Design review of a nanobody against a Halobacteriovoraceae phosphoglycolate phosphatase

The starting design was a 121-residue nanobody (VHH) modelled against phosphoglycolate phosphatase from a Halobacteriovoraceae bacterium. All structures and binding changes described here came from computation, and none was measured in the lab. Residues are numbered sequentially along each chain, not by an antibody scheme.

Target sequence: MNIKYLQAIVFDLDGTLVDSRLDFDKMRRDLGFPPGVPILEHLSLQEDENYIKKCNQIICEHEENGVQVATLMPGVHKLLEIIKIKGLKTGILTRNNSNVTRLTLEKFKLKFDVVYSREDCRPKPHPEGLLRMAKNWEVKPENMLYIGDFLFDLETAKNAKAKSCLYLNSKNHELKSQADYVLESYDILIKSLSL

Starting nanobody sequence: QVQLVESGGGLVQAGGSLRLSCAASGFSIIFKNAYWYRQAPGKEREWVAAITSAAGLTRYADSVKGRFTISRDNAKNTVYLQMNSLKPEDTAVYYCNVRDFIGLSVFAEYWGQGTQVTVSA

Predicted structure:
């Protein structure tokens, strides 16, 4: 991993820094949504305001329960300590809602320079969140690394002209070729930053 | 100038086909959802079809499933509605709608002026 010009690292939250253990198949069943459908995108096609509100409540309940059972990915605290020592900017760009995001960061005692949740920006893969961070930090997007676990994370980085990194799990191996970098664990990134 | 302009409407016999276009100018449809609505004389406007920019999801009203297809061409900044096996009850003014979201909330919404589709028996 070539990090010579790196000035900022931005993270997705769920599936990247934490494992909320969300059961998306159960969420789809509770919503009455087709199997496998991207939940927020499917909701954006609905028209009935009362139905949308009901669906949003169900989604929020699942996300809130996810905070209670969430675990931190290995090495996150050490990684963030080293990033701070190196003077790099840090951010969160997540599709989680603002309340769930805040509670998650409090639970694991995580601090970032900028945190954008679902309500702050146009949804991924729109590059707005990364571009706003780059502008605020006076950093070129190509000197930013966005770490995520899903297709929309990789597309967000590409759309912003930032570097992408896939945090590898058992379900996303097919995405490896679409990322600039792949991490099996944060130990690899910690070693790279420590050199 | 920000606008949506529909075209491709006209008179067609039942069983025929039409392709509607909705060209955006002054803004990009990239990352926005697009929708088709229609309004028959004396009726309320009704939703017909929708397409997301992300994931390529489409959704159709039951009355048009299997006959209508929504699509988009981001390079041409245009949304399409292919209408096959047209019926007299499809007669309406067809409107293009584009929505920009922040989170789950509509941040901006754009409407076209409409194009008339008339299906004769």
């Amino acid at each position: 991993m070539n990090i010579k010009y790196l000035q900022a690292i931005v993270f997705d939250l769920d599936g990247t820094l934490v494992d909320s253990r969300l059961d998306f198949d159960k969420m789809r069943r509770d919503l009455g949504f087709p199997p496998g459908v991207p939940i927020l995108e499917h909701l954006s096609l609905q028209e009935d305001e009362n139905y949308i509100k009901k669906c949003n409540q169900i989604i929020c309940e699942h996300e809130e329960n996810g905070v209670q059972v969430a675990t931190l990915m290995p090495g996150v605290h050490k990684l963030l300590e080293i990033i701070k020592i190196k003077g790099l900017k840090t951010g969160i760009l997540t599709r989680n809602n603002s309340n769930v995001t805040r509670l998650t960061l409090e639970k694991f005692k995580l601090k970032f320079d900028v945190v954008y949740s679902r309500e702050d920006c146009r949804p991924k893969p729109h590059p707005e969140g990364l571009l706003r961070m780059a502008k605020n930090w006076e950093v070129k997007p190509e000197n930013m690394l966005y770490i995520g676990d899903f297709l929309f994370d990789l597309e967000t980085a590409k759309n912003a002209k930032a570097k992408s990194c896939l945090y590898l799990n058992s379900k996303n191996h097919e995405l490896k070729s679409q990322a600039d970098y792949v991490l099996e664990s944060y130990d690899i990134l910690i070693k790279s930053l420590s050199l | 100038q920000v606008q949506l302009v529909e075209s491709g409407g006209g008179l067609v016999q039942a069983g025929g086909s039409l392709r509607l276009s909705c060209a955006a100018s002054g803004f990009s449809i990239i990352f926005k959802n697009a929708y088709w609505y229609r309004q028959a004389p004396g009726k309320e406007r009704e939703w017909v079809a929708a397409i997301t920019s992300a994931a390529g999801l489409t959704r159709y009203a039951d009355s048009v499933k299997g006959r209508f297809t929504i699509s988009r061409d981001n390079a041409k900044n245009t949304v399409y509605l292919q209408m096959n096996s047209l019926k007299p009850e499809d007669t309406a003014v067809y409107y293009c709608n584009v929505r920009d979201f922040i989170g789950l909330s509509v941040f901006a919404e754009y409407w076209g002026q409409g194009t008339q589709v008339t299906v004769s028996a």

The nanobody sat across two stretches of the target. On the first, from Val37 to Glu47, its CDR2 covered a short helix and the loop before it, while its Asn33 and Tyr35 hydrogen-bonded to target Ser44 and its Tyr37 and Arg99 held target Glu47. On the second, from Arg118 to Pro127, CDR3 lay along a loop, with binder Asp100 salt-bridged to target Arg122, and CDR1 reached the far end. Each candidate was made from the best design so far, called the parent sequence, and compared with it.

The first candidate was Thr52Val in CDR2, where the threonine rested against target Glu41 and Leu45. The swap was expected to weaken binding. Valine kept those contacts, but binder Arg59 lost its hydrogen bond to the backbone of target Leu45, and binder Leu57 traded target Pro38 for Leu45. Since valine is nearly threonine's shape, the missing hydroxyl was the likely cause.

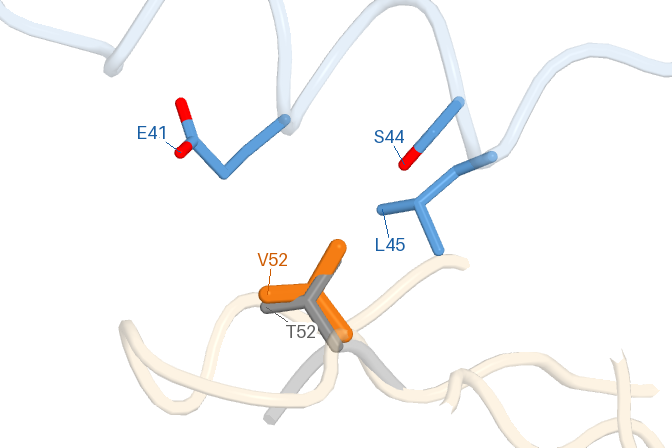
Thr52Val beside Glu41, Ser44 and Leu45, with the old side chain in gray, the new one in orange and target residues in blue. Only one of the repeated predictions is pictured each time, with dashes for its possible hydrogen bonds; some don't hold up in repeat predictions, and the text doesn't count them.

Next came Ile51Pro, at a CDR2 residue that only grazed target Leu45. The predicted verdict was strongly detrimental. The variant could not be placed on the target with confidence. Proline lacks a backbone NH and fits poorly within a strand, so it probably disturbed the structure supporting CDR2.

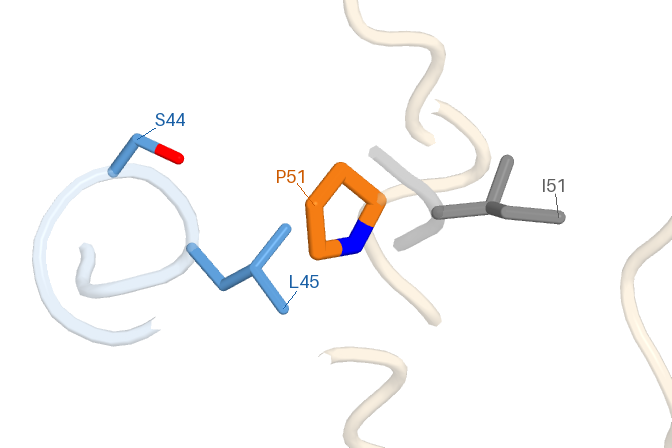
Ile51Pro laid onto the parent's pose, near target Ser44 and Leu45.

Ile102Gln/Gly103Leu altered CDR3, where the isoleucine lay against target Cys121 and the glycine made backbone-to-backbone hydrogen bonds with target Arg118 and Cys121. If tested, this candidate should come out far behind the parent sequence. No reliable binding mode emerged. A leucine may have left the backbone no room for so close an approach, though the polar glutamine could also have been responsible.

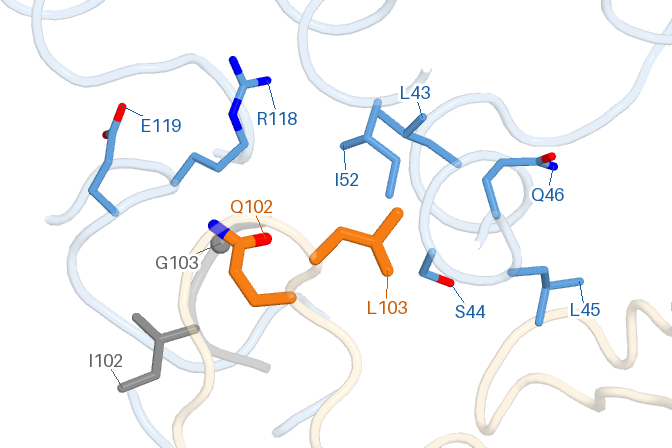
Ile102Gln/Gly103Leu laid onto the parent's pose, with target residues including Leu43, Ile52, Arg118 and Glu119.

Ile102Leu changed only the branching of the side chain that met target Cys121. Its computed affinity came out behind that of the parent sequence. Leucine still reached Cys121, but neighbouring Gly103 lost its backbone hydrogen bond to target Arg118. Isoleucine, which branches close to the backbone, may have helped hold the loop in position for that bond.

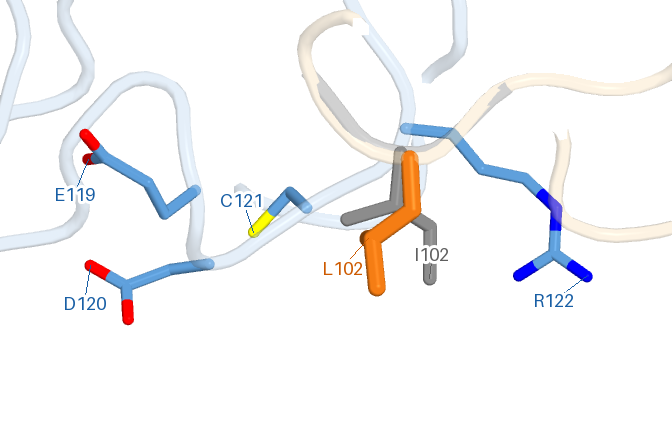
Ile102Leu beside target Glu119, Asp120, Cys121 and Arg122.

Phe31Leu replaced a CDR1 ring that lay over target Pro125, His126, Pro127 and Asn159. Set against the parent sequence, the variant was predicted to bind more weakly. Leucine kept Pro125 and His126 but fell short of Pro127 and Asn159, while binder Ile102 picked up target Arg122. A flat aromatic face stacks well on proline and histidine, and the smaller side chain apparently could not cover the patch.

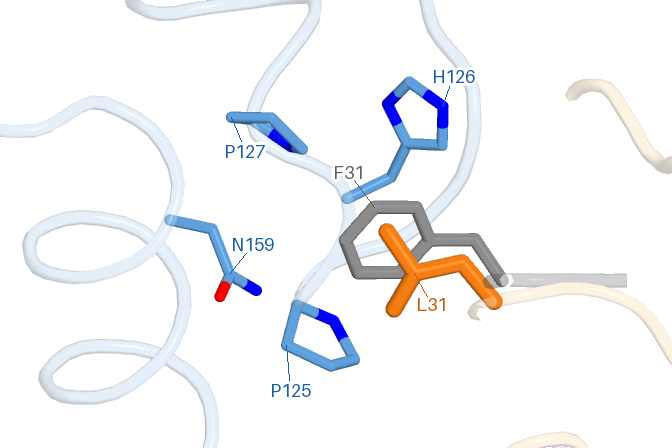
Phe31Leu against target Pro125, His126, Pro127 and Asn159.

Phe31Met/Phe107Gln replaced that same ring together with a CDR3 ring that leaned on target Arg122. The change hurt predicted binding. Methionine touched His126 and Asn159 but neither proline, glutamine found no lasting partner, and binder Ile102 again gained Arg122. Poorer coverage at position 31 fitted the leucine result, but the cost could not be divided between the two swaps.

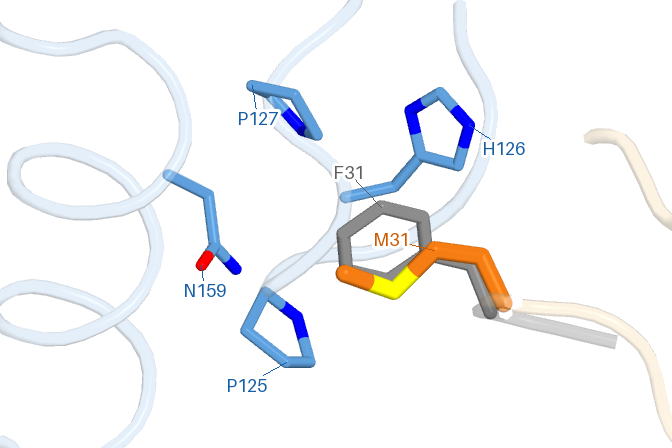
The Phe31Met swap against target Pro125, His126, Pro127 and Asn159.

Gly56Asp added a charged side chain at a CDR2 position that made no persistent contact with the target. It was expected to improve binding. The aspartate also stayed clear of the target, while binder Ala50 gained a contact with target Leu45 and binder Ala54 lost one with target Phe152. These shifts did not clearly explain the gain, although aspartate may have steadied the CDR2 turn. Asp56 was carried into the parent sequence.

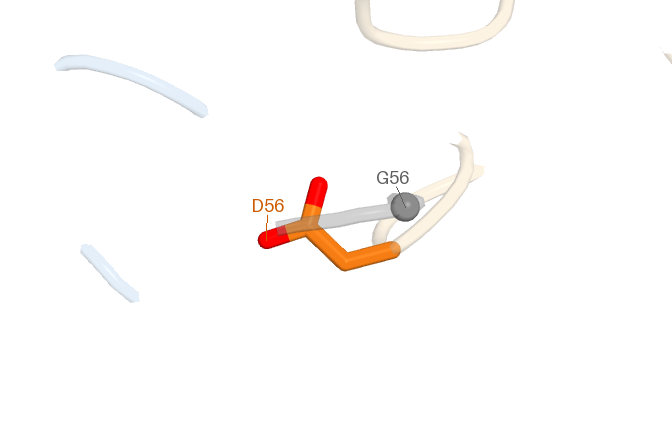
Gly56Asp, with no target residue near enough to be drawn.

Ala108Glu changed a CDR3 residue that likewise had no regular partner on the target. The computed verdict was beneficial. Glutamate formed a salt bridge with target Arg122, and this pairing of opposite charges probably supplied the gain, even though binder Lys32 also came close to that arginine. Binder Leu104 meanwhile moved from target Leu43 to Ile52. Glu108 joined Asp56 in the parent sequence.

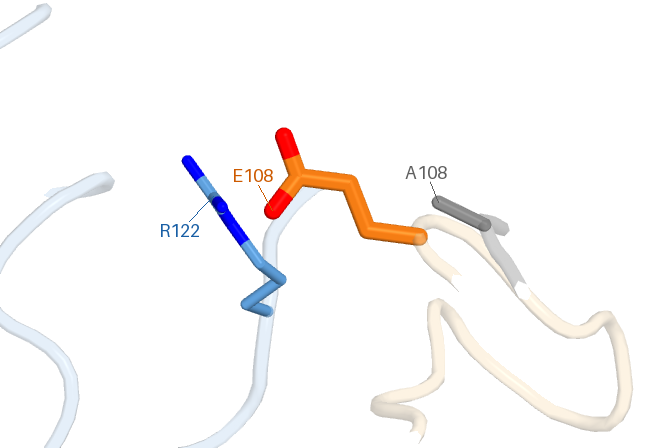
Ala108Glu beside target Arg122.

Leu57Thr shortened a CDR2 side chain that spanned target Val37, Pro38, Glu41 and His42. In a test, this candidate would be expected to trail the parent sequence. Threonine kept His42 and gained Leu45 but let go of the rest. New contacts from binder Tyr35 to target Leu45 and from binder Thr52 to target Glu41 seemingly did not make up for the lost nonpolar cover on Val37 and Pro38.

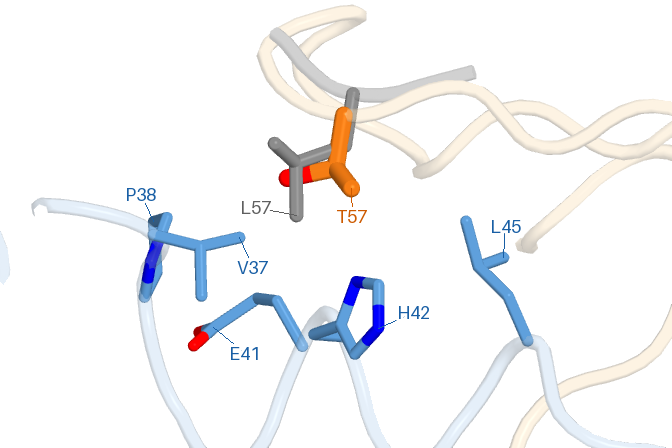
Leu57Thr among target Val37, Pro38, Glu41, His42 and Leu45.

Thr58Phe put a large ring at the next CDR2 position, which only brushed target Leu45. The variant's modelled affinity came out below that of the parent sequence. Phenylalanine made no more of Leu45 than threonine had, and the contacts did not account for the loss.

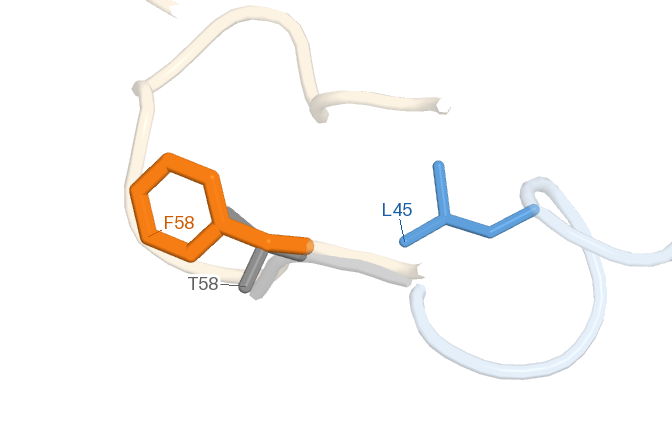
Thr58Phe near target Leu45.

Ser105Thr/Phe107Arg combined two CDR3 swaps, at a serine with no stable target contact and at the ring resting on target Arg122. Compared with the parent sequence, the variant was predicted to bind more tightly. Thr105 stayed off the target, Arg107 hardly met Arg122, and binder Lys32 no longer sat near that arginine. Relief of this like-charge approach may have helped, but neither swap was tried alone, so neither could take the credit. Both were carried forward.

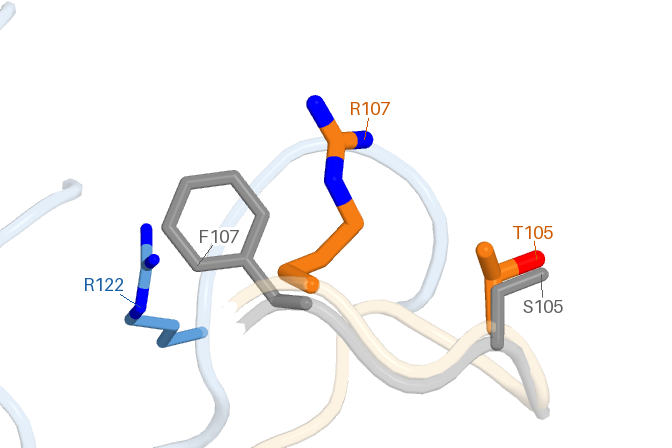
Ser105Thr/Phe107Arg near target Arg122.

Phe101Leu replaced the CDR3 ring that pressed against target Ser44. The change badly hurt computed binding. Leucine still touched Ser44 and no other contact changed, which left the size of the drop unexplained. The ring may have filled space or braced CDR3 in a way that leucine could not.

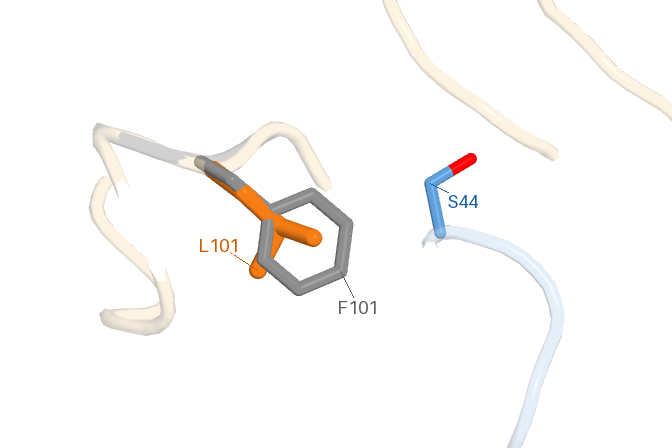
Phe101Leu beside target Ser44.

Thr52Ser removed a methyl group from the CDR2 residue lying against target Glu41 and Leu45. It was expected to leave binding about as it was. Serine kept Leu45 and lost Glu41, and binder Asn33 gained a hydrogen bond to the backbone of target Ser44. Taken with the valine result, this suggested that the hydroxyl mattered more than the methyl. The parent sequence retained threonine.

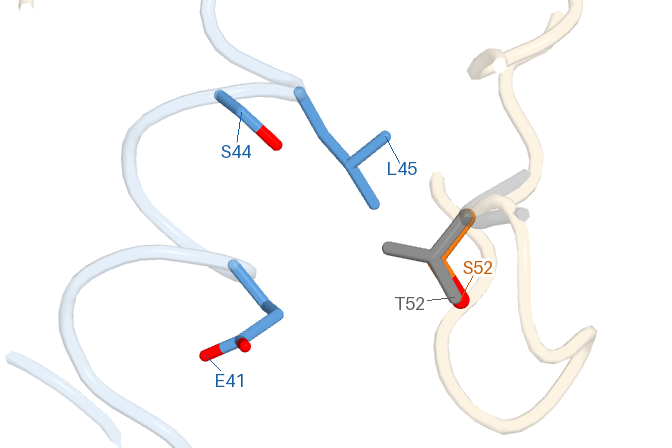
Thr52Ser near target Glu41, Ser44 and Leu45.

Phe31Leu/Ala50Phe shrank the ring on target Pro125, His126, Pro127 and Asn159, and enlarged the CDR2 alanine that touched target Leu45. The predicted verdict was severely detrimental. The complex had no dependable arrangement. Phe31Leu alone had cost less in an earlier parent, so crowding of Leu45 by Phe50 plausibly added to the damage, though that swap was never isolated.

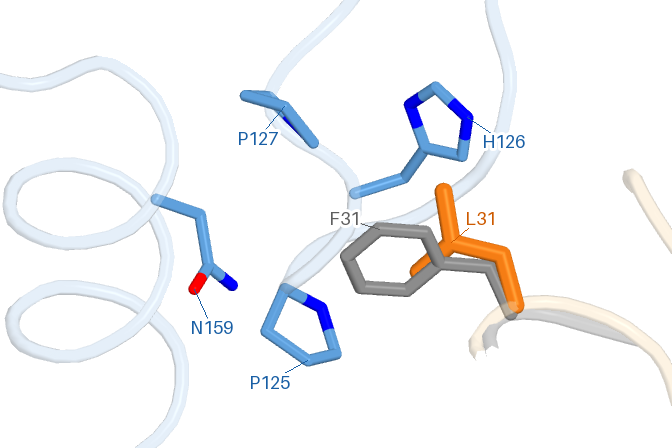
The Phe31Leu swap laid onto the parent's pose, by target Pro125, His126, Pro127 and Asn159.

Thr52Leu/Phe101Tyr enlarged both the residue on target Glu41 and Leu45 and the ring on target Ser44. If tested, it should fall well behind the parent sequence. Its position on the target was left uncertain. Leucine removed the hydroxyl at position 52 and added bulk, while tyrosine brought a hydroxyl to a position already sensitive to change. Either could have disrupted the fit.

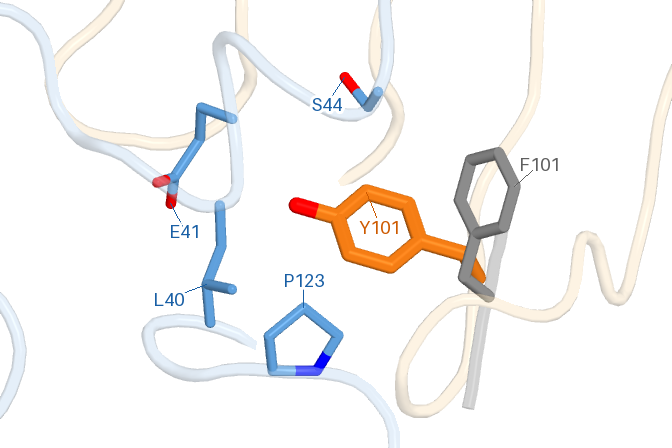
The Phe101Tyr swap laid onto the parent's pose, among target Leu40, Glu41, Ser44 and Pro123.

The best design overall carried Gly56Asp/Ser105Thr/Phe107Arg/Ala108Glu and was predicted to bind far better than the start, with a confidently modelled interface.

Final nanobody sequence: QVQLVESGGGLVQAGGSLRLSCAASGFSIIFKNAYWYRQAPGKEREWVAAITSAADLTRYADSVKGRFTISRDNAKNTVYLQMNSLKPEDTAVYYCNVRDFIGLTVREEYWGQGTQVTVSA

None of the four new residues was among its main contacts, and that included Glu108, so the salt bridge seen earlier was not assured. Binder Ile102 now lay along target Glu119 through Arg122, and Gly103 kept its backbone bond to target Arg118 but not to Cys121.

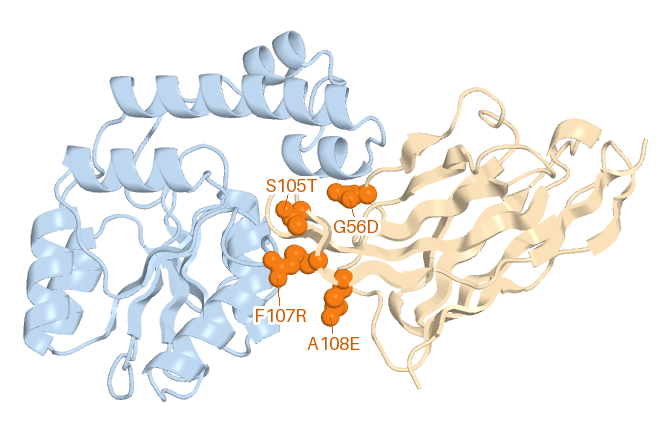
The final complex, with the target in pale blue, the binder in pale orange and the side chains that differ from the start as orange spheres.

For this target, the predictions favored keeping the central contacts and varying their margins. On the binder, that meant phenylalanine at 31 over the target's proline-rich patch, phenylalanine at 101 against Ser44, leucine at 57 reaching Val37 and Pro38, and a small hydroxyl-bearing residue at 52 beside Leu45. Isoleucine at 102, and probably glycine at 103, suited the close approach to the loop around target Cys121. Binder Asn33, Tyr35, Tyr37, Arg59, Arg99 and Asp100 supplied the polar contacts to target Ser44, Leu45, Glu47 and Arg122, but were never varied.

At the margins, the predictions favored aspartate at 56, glutamate at 108 within reach of target Arg122, and Thr105 with Arg107 as a pair. They disfavored proline at 51, phenylalanine at 58, aliphatic replacements for Phe31 or Phe101, and a shorter polar residue at 57. Added bulk at 50, 52 or 103 also looked risky, although that evidence came only from paired swaps.